Substitutions in a minibinder against a halobacterial DUF3303 protein

The target was a DUF3303 domain-containing protein from Halobacteria: MLFLTYWKVNESMPVEDRNEIAMELTREQQFPPDGVELVRWDGTPDGWGIALMEADDFAAVNNALNMWRTAAGTSAFFEETKTAPAAPTEDIIAQQAAMLEDSPAE

The starting binder was a 92-residue minibinder: SSESDADFSAYRDFAESLVDLLAENNPDLSRDEAREKVKEALERLLSPGGLDDPAFLDYIKSLFGPVMAGAMRRQARNDRAALEEFYDRELA

Here is the predicted structure of the unmutated complex.
Amino acid sequence: MLFLTYWKVNESMPVEDRNEIAMELTREQQFPPDGVELVRWDGTPDGWGIALMEADDFAAVNNALNMWRTAAGTSAFFEETKTAPAAPTEDIIAQQAAMLEDSPAE
Amino acid sequence: SSESDADFSAYRDFAESLVDLLAENNPDLSRDEAREKVKEALERLLSPGGLDDPAFLDYIKSLFGPVMAGAMRRQARNDRAALEEFYDRELA
């Protein structure tokens, strides 16, 4: 299953600490964890971005996000995260079009 | 009062996460033994020279893995800075 995550870092955490966490997770091959494939991962200069992950369920995706939360210790790494099942927009449109053709007219 | 309880709870939750990790990775340790090792590690990180001892920091990394060892190091660094700032302000 494909999942799309929006994330925004907690800017109250010092940038040096956030950078250390990111380097530890990525250079030590900790992130992504087993059971998650990181299809796309983009950030912006304003401290937010997206992650597109392939996993069996939400729990696997949440475990991947929790690595960052755990690394922050008593602080919060993220100000906000939102995760939902996702698909290419063209596939969603095609599916909706097919459902409308099968539905009785209202 | 409720903020004071929340701060204490966050430190307890972090320490319990370290205990859980150590016990999970070392099934020969009882939970009490794991808790004692976590306590000793955190106390040594806060002691003079603890953050400047590469062999000890490598040992912590071997026990807790790189992610949690990093969290422990950063927590001790931040706690030490707050204690030093307090003493400088109150005893000057």
């Amino acid at each position: 299953m494909l999942f799309l995550t929006y994330w925004k870092v907690n800017e109250s955490m010092p940038v040096e600490d956030r950078n250390e966490i990111a380097m530890e997770l990525t250079r030590e091959q900790q992130f992504p964890p087993d059971g998650v494939e990181l299809v796309r991962w983009d950030g912006t200069p304003d401290g937010w971005g997206i992650a597109l992950m392939e996993a069996d369920d939400f729990a696997a995706v949440n475990n991947a996000l929790n690595m960052w939360r755990t690394a922050a210790g008593t602080s919060a790494f993220f100000e906000e995260t939102k995760t939902a099942p996702a698909a290419p927009t063209e596939d969603i449109i095609a599916q909706q079009a097919a459902m409308l053709e099968d539905s009785p007219a209202e | 009062s409720s903020e004071s309880d929340a701060d204490f709870s966050a430190y307890r939750d972090f320490a319990e996460s370290l205990v859980d990790l150590l016990a999970e990775n070392n099934p020969d340790l009882s939970r009490d033994e794991a808790r004692e090792k976590v306590k000793e590690a955190l106390e040594r990180l806060l002691s003079p020279g603890g953050l400047d001892d590469p062999a000890f920091l490598d040992y912590i990394k071997s026990l807790f893995g790189p992610v949690m060892a990093g969290a422990m190091r950063r927590q001790a660094r931040n706690d030490r800075a707050a204690l030093e700032e307090f003493y400088d302000r109150e005893l000057a």

The target site combined an acidic helical stretch (Asp17, Glu20, Glu24 and Glu28, with hydrophobic Ile21 and Leu25), nearby Gln30, and a run of small residues from Thr70 to Thr74 where a helix gave way to a loop. The binder met it mainly with helix 4, helped by helices 1 and 3. All structures and effects here were computed rather than measured, by comparing how a structure prediction model scored each interface.

Each design was made from the best one so far, the incumbent, and compared with it. Substitutions always refer to the binder.

The first design changed Ala71 to Ser and Arg74 to Ile in helix 4, and its predicted affinity was much lower. No reliable complex emerged. Binder Ala71 had rested against the target's own Ala71. Arg74 had formed salt bridges with target Glu20 and Glu24, packed against target Asp17 and Ile21, and hydrogen bonded to the backbone of target Ala71. Isoleucine could supply none of those polar interactions, a likely cost, though serine may have contributed.

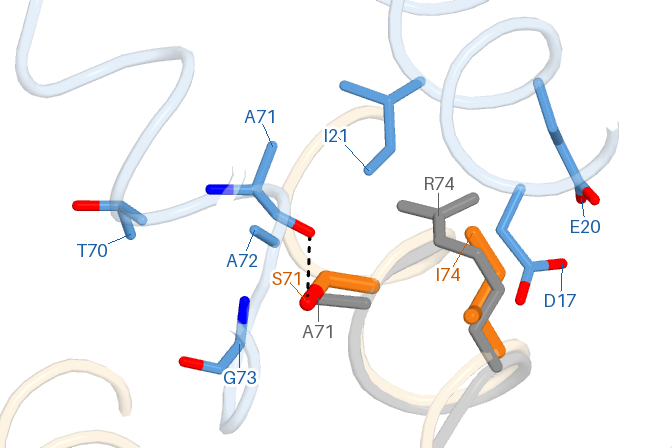
Arg74 to Ile and Ala71 to Ser near target Asp17, Glu20, Ile21 and Ala71, with old side chains gray, new ones orange and target residues blue. Here and below, any dashes link polar atoms that lie close in one sampled model; the discussion ignores those that don't recur across predictions.

Leu22 to Ala in helix 1, with Lys61 to Arg in helix 3, was predicted to be beneficial and became the incumbent. Position 22 had no consistent target contact either way. Arg61 kept the lysine's salt bridge to target Glu28, while binder Arg73 lost its bridges to target Glu20 and Glu24. Arginine's broad guanidinium group may have paired better with the carboxylate, but the contacts did not explain the gain.

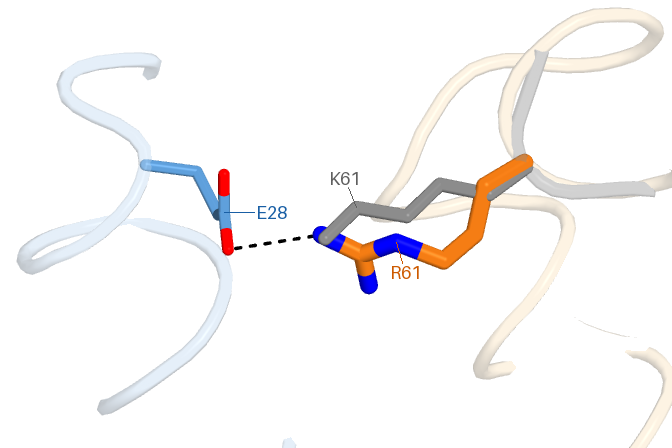
Lys61 to Arg beside target Glu28.

Ala10 to Thr, Val67 to Tyr and Asp79 to Tyr together were inferior by the score. Thr10 in helix 1 still touched target Thr74, and Tyr67 in helix 4 retained the valine's contacts with target Leu25, Gln30 and Ala71. Loop residue 79 went from grazing target Thr74 to hydrogen bonding with target Ser75. The contacts showed no clear loss, although a tyrosine ring may have fitted the valine's niche poorly.

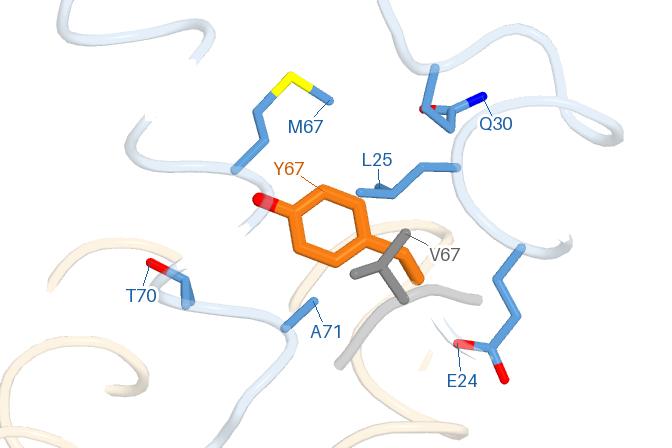
Val67 to Tyr among target Glu24, Leu25, Gln30 and Ala71.

Phe14 to Met, alone, was predicted to be strongly deleterious. The helix 1 ring had lain against target Gly73 and Thr74, and with methionine the binder could not be placed with confidence. Glycine leaves its backbone exposed, and a flat, rigid ring probably covered that surface better than a flexible chain.

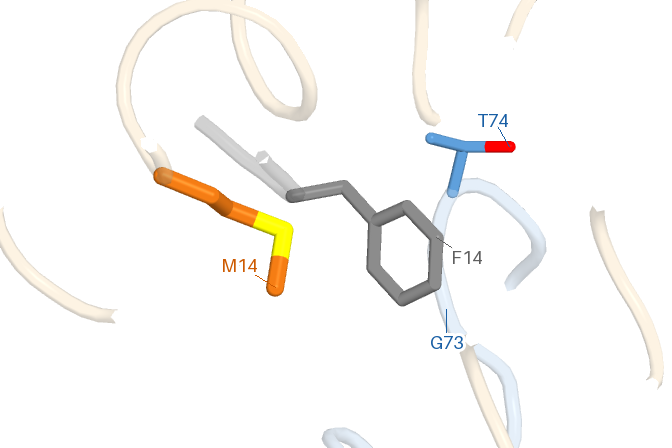
Phe14 to Met beside target Gly73 and Thr74.

With Pro66 to Phe, Gln75 to Leu and Arg77 to Val, all in helix 4, predicted affinity was far lower and the binding mode uncertain. Pro66 had touched target Glu28, Gln75 had hydrogen bonded to the side chain and backbone of target Thr74, and Arg77 had bridged to target Asp17 and Glu20. Hydrophobic replacements at 75 and 77 could make neither kind of bond, plausibly leaving those polar groups unsatisfied.

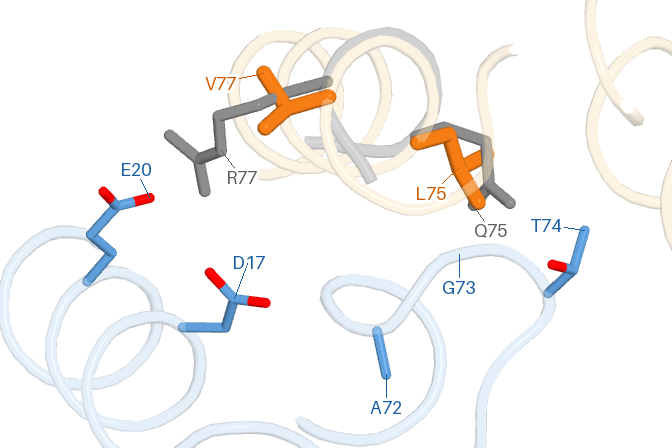
Gln75 to Leu and Arg77 to Val, overlaid on the incumbent's pose near target Asp17, Glu20 and Thr74.

The next design combined Ala10 to Ile, Arg74 to His and Arg77 to Val. It was far inferior by the score, with no dependable pose. Ile10 added bulk where alanine had met target Thr74. Probably more serious was removing two arginines facing target Asp17, Glu20 and Glu24, since histidine is shorter and mostly uncharged, and valine is nonpolar.

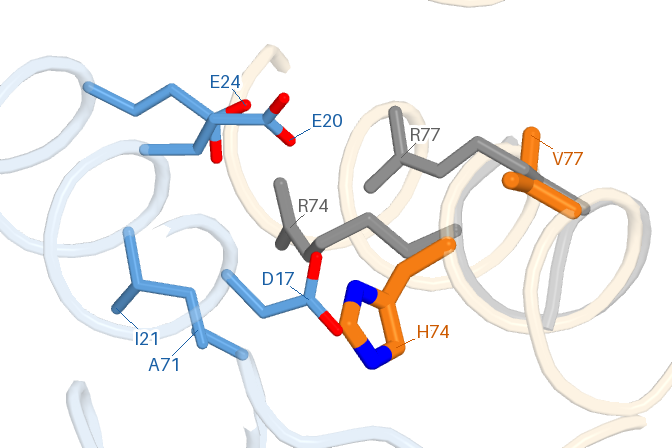
Arg74 to His and Arg77 to Val, overlaid on the incumbent's pose near target Asp17, Glu20 and Glu24.

Pro66 to Ile, Met68 to Gln and Arg74 to Glu sharply lowered predicted affinity. The model found no convincing arrangement. Pro66 and Met68 had packed against target Glu28 and Thr70, respectively, and both contacts were put at risk. Glu74 brought a negative charge to the spot between target Glu20 and Glu24, where repulsion would be expected.

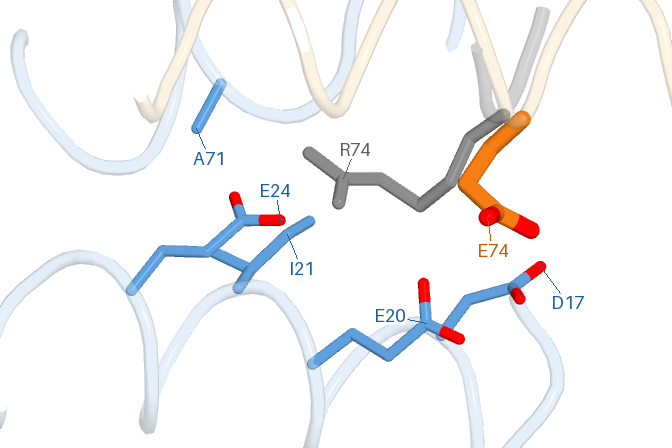
Arg74 to Glu, overlaid on the incumbent's pose near target Asp17, Glu20 and Glu24.

Gly70 to Arg, Gln75 to Tyr and Asn78 to Ser, again in helix 4, were predicted to be highly deleterious and left the docking unresolved. Gly70 had only brushed target Glu24, while Gln75 and Asn78 had hydrogen bonded to target Thr74 and Asp17, respectively. Extra positive charge near the acids did not suffice, perhaps because the large side chains crowded the interface or because tyrosine and serine could not reproduce those bonds.

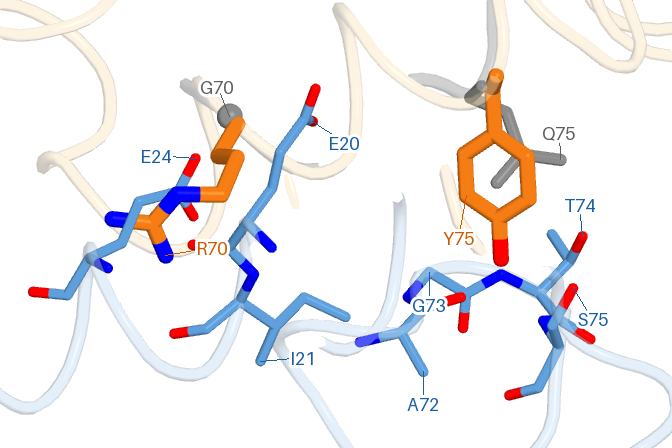
Gln75 to Tyr and Gly70 to Arg, overlaid on the incumbent's pose near target Glu20, Glu24 and Thr74.

For Ser17 to Asn and Val19 to Ile in helix 1, plus Asp58 to Ala in helix 3, predicted affinity was higher, and all three were carried forward. None of the old residues had a persistent target contact, and of the new ones only Asn17 reached the target, lightly, at Thr70. Binder Val67 gained contact with target Glu24, while binder Phe14 lost target Thr74. Shedding a negative charge may have suited this acidic target, but no substitution could be credited individually.

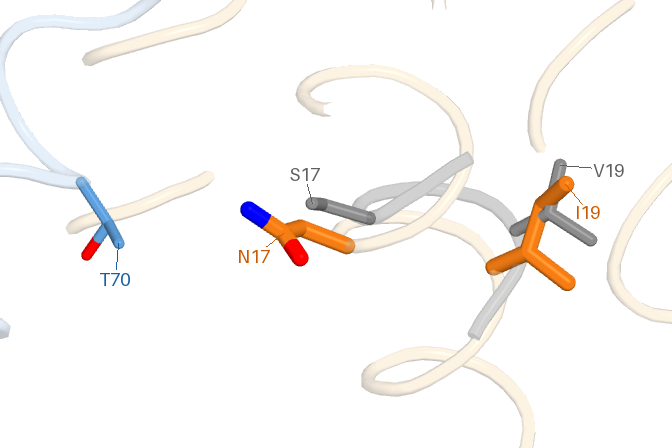
Ser17 to Asn and Val19 to Ile, with target Thr70.

A design with Tyr11 to Arg, Pro66 to Leu and Arg74 to Leu scored as far inferior. Its placement on the target was unreliable. Tyr11 in helix 1 had packed against target Thr74, and Pro66 against target Glu28 and Gln30. Leucine at 74 might have preserved contact with target Ile21, but not the salt bridges or backbone hydrogen bond, and an arginine at 11 did not compensate.

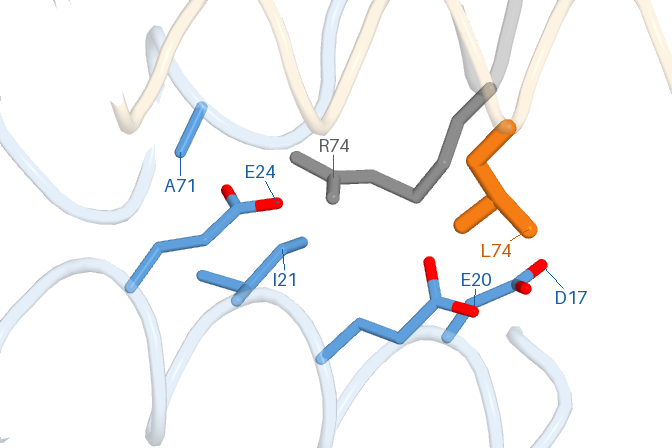
Arg74 to Leu, overlaid on the incumbent's pose near target Glu20, Ile21 and Glu24.

Phe14 to Tyr, Ala71 to Val and Arg74 to Lys were together predicted to be very deleterious. Though each was conservative, no trustworthy complex resulted. Tyrosine added a hydroxyl to the ring against target Gly73, and valine added bulk against target Ala71. Lysine kept the charge but had less capacity to bond to target Glu20, Glu24 and the Ala71 backbone at once. Any of these could have been responsible.

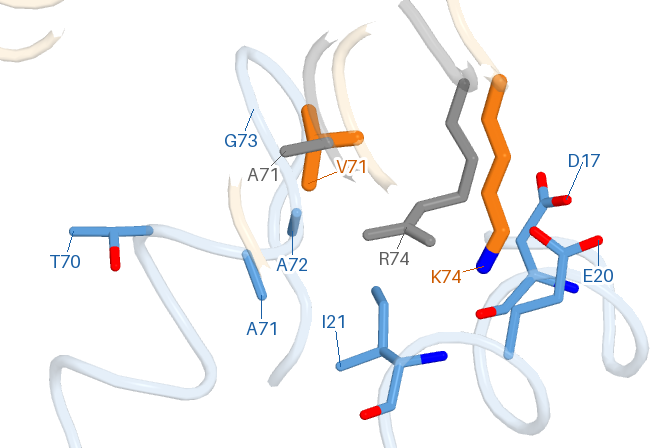
Arg74 to Lys and Ala71 to Val, overlaid on the incumbent's pose near target Glu20, Ile21 and Ala71.

When Phe14 to Tyr was paired with Pro66 to Arg, predicted affinity was much lower. The pose was uncertain even with binder Arg74 intact. The hydroxyl may have been poorly accommodated near target Gly73. Alternatively, although arginine might have paired with target Glu28, proline may have mattered for shaping the start of helix 4 beside target Glu28 and Gln30.

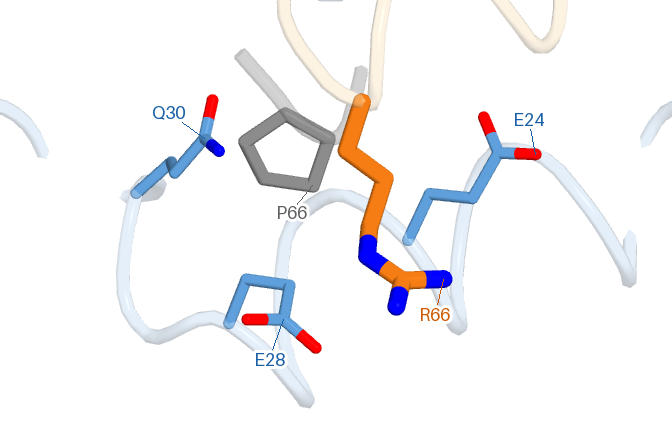
Pro66 to Arg near target Glu24, Glu28 and Gln30.

Tyr11 to Asn by itself was markedly inferior by the score. Tyrosine had packed against target Thr74, whereas asparagine only skimmed target Gly73 and Ser75, and the binder shifted. Binder Glu3 gained a salt bridge to target Arg69 and contacts with target Glu79 and Glu80. However, binder Ala10 lost target Thr74, Pro66 lost target Gln30, and Gln75 lost its bond to the target Thr74 backbone. The large side chain apparently helped hold the binder in register.

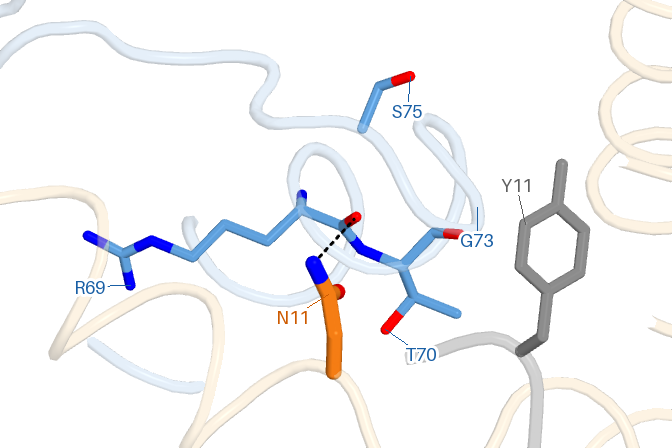
Tyr11 to Asn, with the old binder overlaid on the new pose near target Arg69, Thr70, Gly73 and Ser75.

Combining Tyr11 to Phe, Met68 to Pro and Arg74 to Leu gave far lower predicted affinity and no credible pose. Phenylalanine retained the ring that had met target Thr74. Proline, however, replaced the side chain touching target Thr70 and could have distorted helix 4, while leucine removed the charge facing target Glu20 and Glu24. The design therefore said little about the tyrosine hydroxyl.

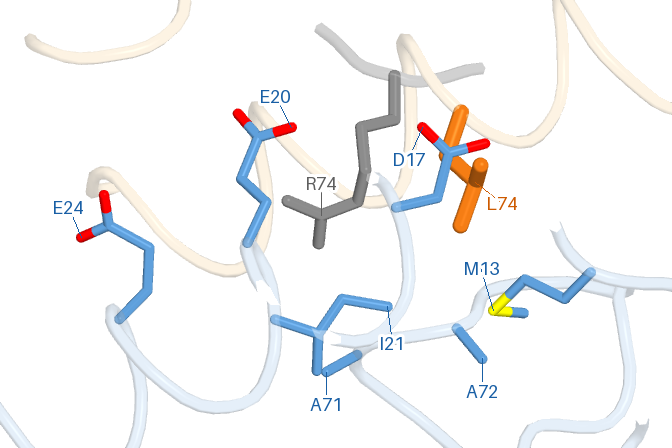
Arg74 to Leu near target Asp17, Glu20, Ile21 and Glu24.

Ala10 to Pro, Arg61 to Tyr and Gln75 to Pro were predicted to be severely deleterious. The binder had no well-defined position. Ala10 had touched target Thr74, and Arg61 had made a salt bridge to target Glu28 that tyrosine could not form. Proline at 75 removed the group that hydrogen bonded to target Thr74 and may also have bent helix 4.

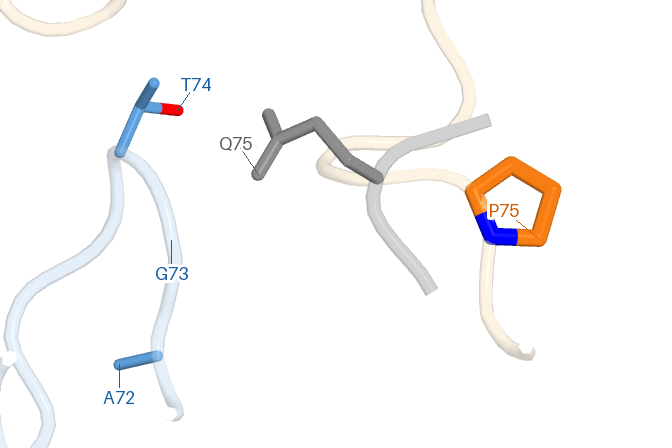
Gln75 to Pro, overlaid on the incumbent's pose near target Ala72, Gly73 and Thr74.

Phe14 to Met with Arg74 to Glu was greatly inferior by the score, yielding no reliable complex. It removed the ring from target Gly73 and reversed the charge facing target Glu20 and Glu24. Since the methionine alone had been enough to disrupt an earlier incumbent, the glutamate's share remained unknown.

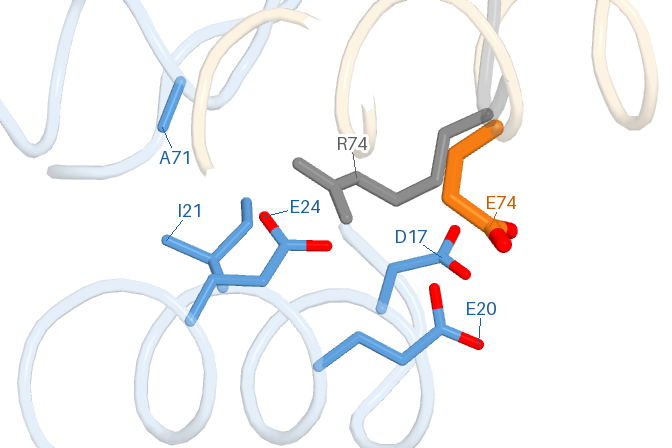
Arg74 to Glu, overlaid on the incumbent's pose near target Asp17, Glu20 and Glu24.

Leu21 to Ala, a single substitution in helix 1, was predicted to be beneficial and gave a new incumbent. Neither side chain had a lasting target contact. Elsewhere, binder Asn17 now packed against target Thr70, and binder Arg73 regained its salt bridge to target Glu24. The effect was presumably indirect, with the smaller residue letting the helices settle differently.

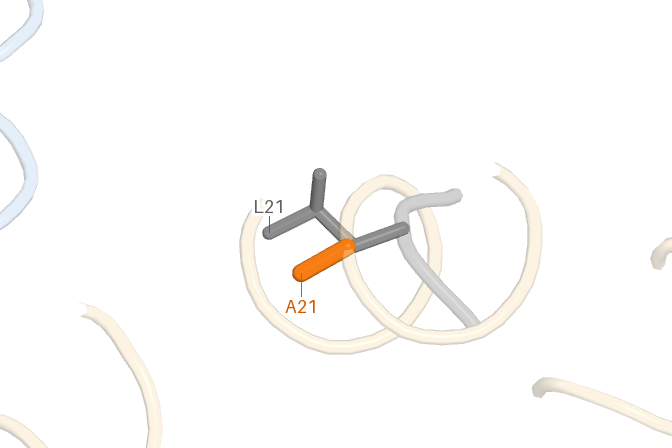
Leu21 to Ala, with no target residue close enough to be drawn.

Ala10 to Pro, Gln75 to Glu and Asp79 to Asn were predicted to be about neutral, so the incumbent stayed. Pro10 still touched target Thr74. Glu75, similar in shape to glutamine, kept the hydrogen bonds to that threonine and added contact with target Gly73. Asn79 grazed target Ser75 as well as Thr74, and the contact between the two Ala71 residues disappeared. This suggested that proline at 10 had not been the main problem earlier.

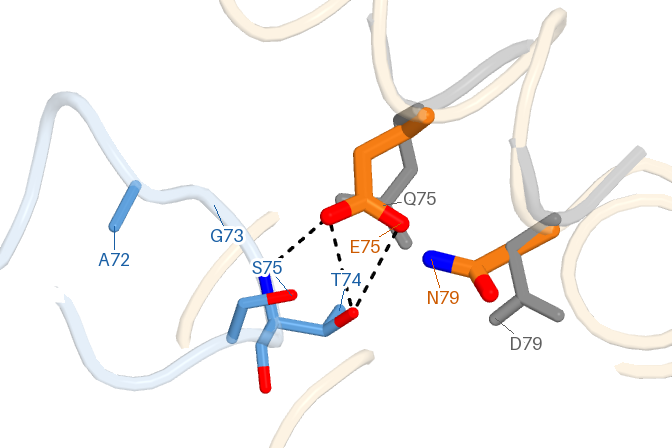
Gln75 to Glu and Asp79 to Asn near target Gly73, Thr74 and Ser75.

The best design overall carried Ser17 to Asn, Val19 to Ile, Leu21 to Ala, Leu22 to Ala, Asp58 to Ala and Lys61 to Arg. Its predicted affinity was far higher than the starting binder's, and its interface was modelled with confidence.

Its sequence was: SSESDADFSAYRDFAENLIDAAAENNPDLSRDEAREKVKEALERLLSPGGLDDPAFLAYIRSLFGPVMAGAMRRQARNDRAALEEFYDRELA

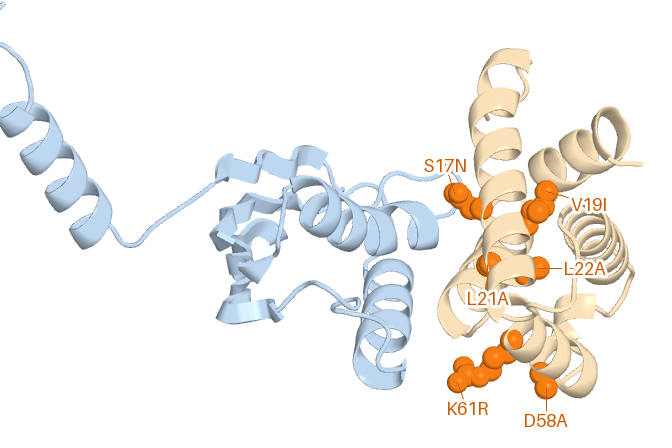
The final complex, with the target pale blue, the binder pale orange and side chains differing from the start as orange spheres.

Against the target's acidic helix, the predictions favored positive side chains: binder Arg74 and Arg77 facing Asp17, Glu20 and Glu24, supported by Arg73, with Arg61 at Glu28. Binder Arg74 had the richest contacts, and every design replacing it scored far lower, although it was never changed alone.

Against target Gly73 and Thr74, they favored aromatic binder residues, Phe14 and Tyr11, each supported by a single substitution. They also favored a hydrogen-bonding side chain shaped like glutamine or glutamate at binder position 75. Compact binder Pro66, Val67 and Ala71 covered the surface around target Leu25, Gln30 and Ala71, while binder Met68 and Asn17 met target Thr70 and binder Asn78 bonded to target Asp17.

The predictions argued against removing the rings, replacing the central arginines with neutral or acidic residues, or adding bulk or new prolines to the contact face of helix 4, though the last two lessons came from combined substitutions. They favored keeping that core and making modest changes around and behind it.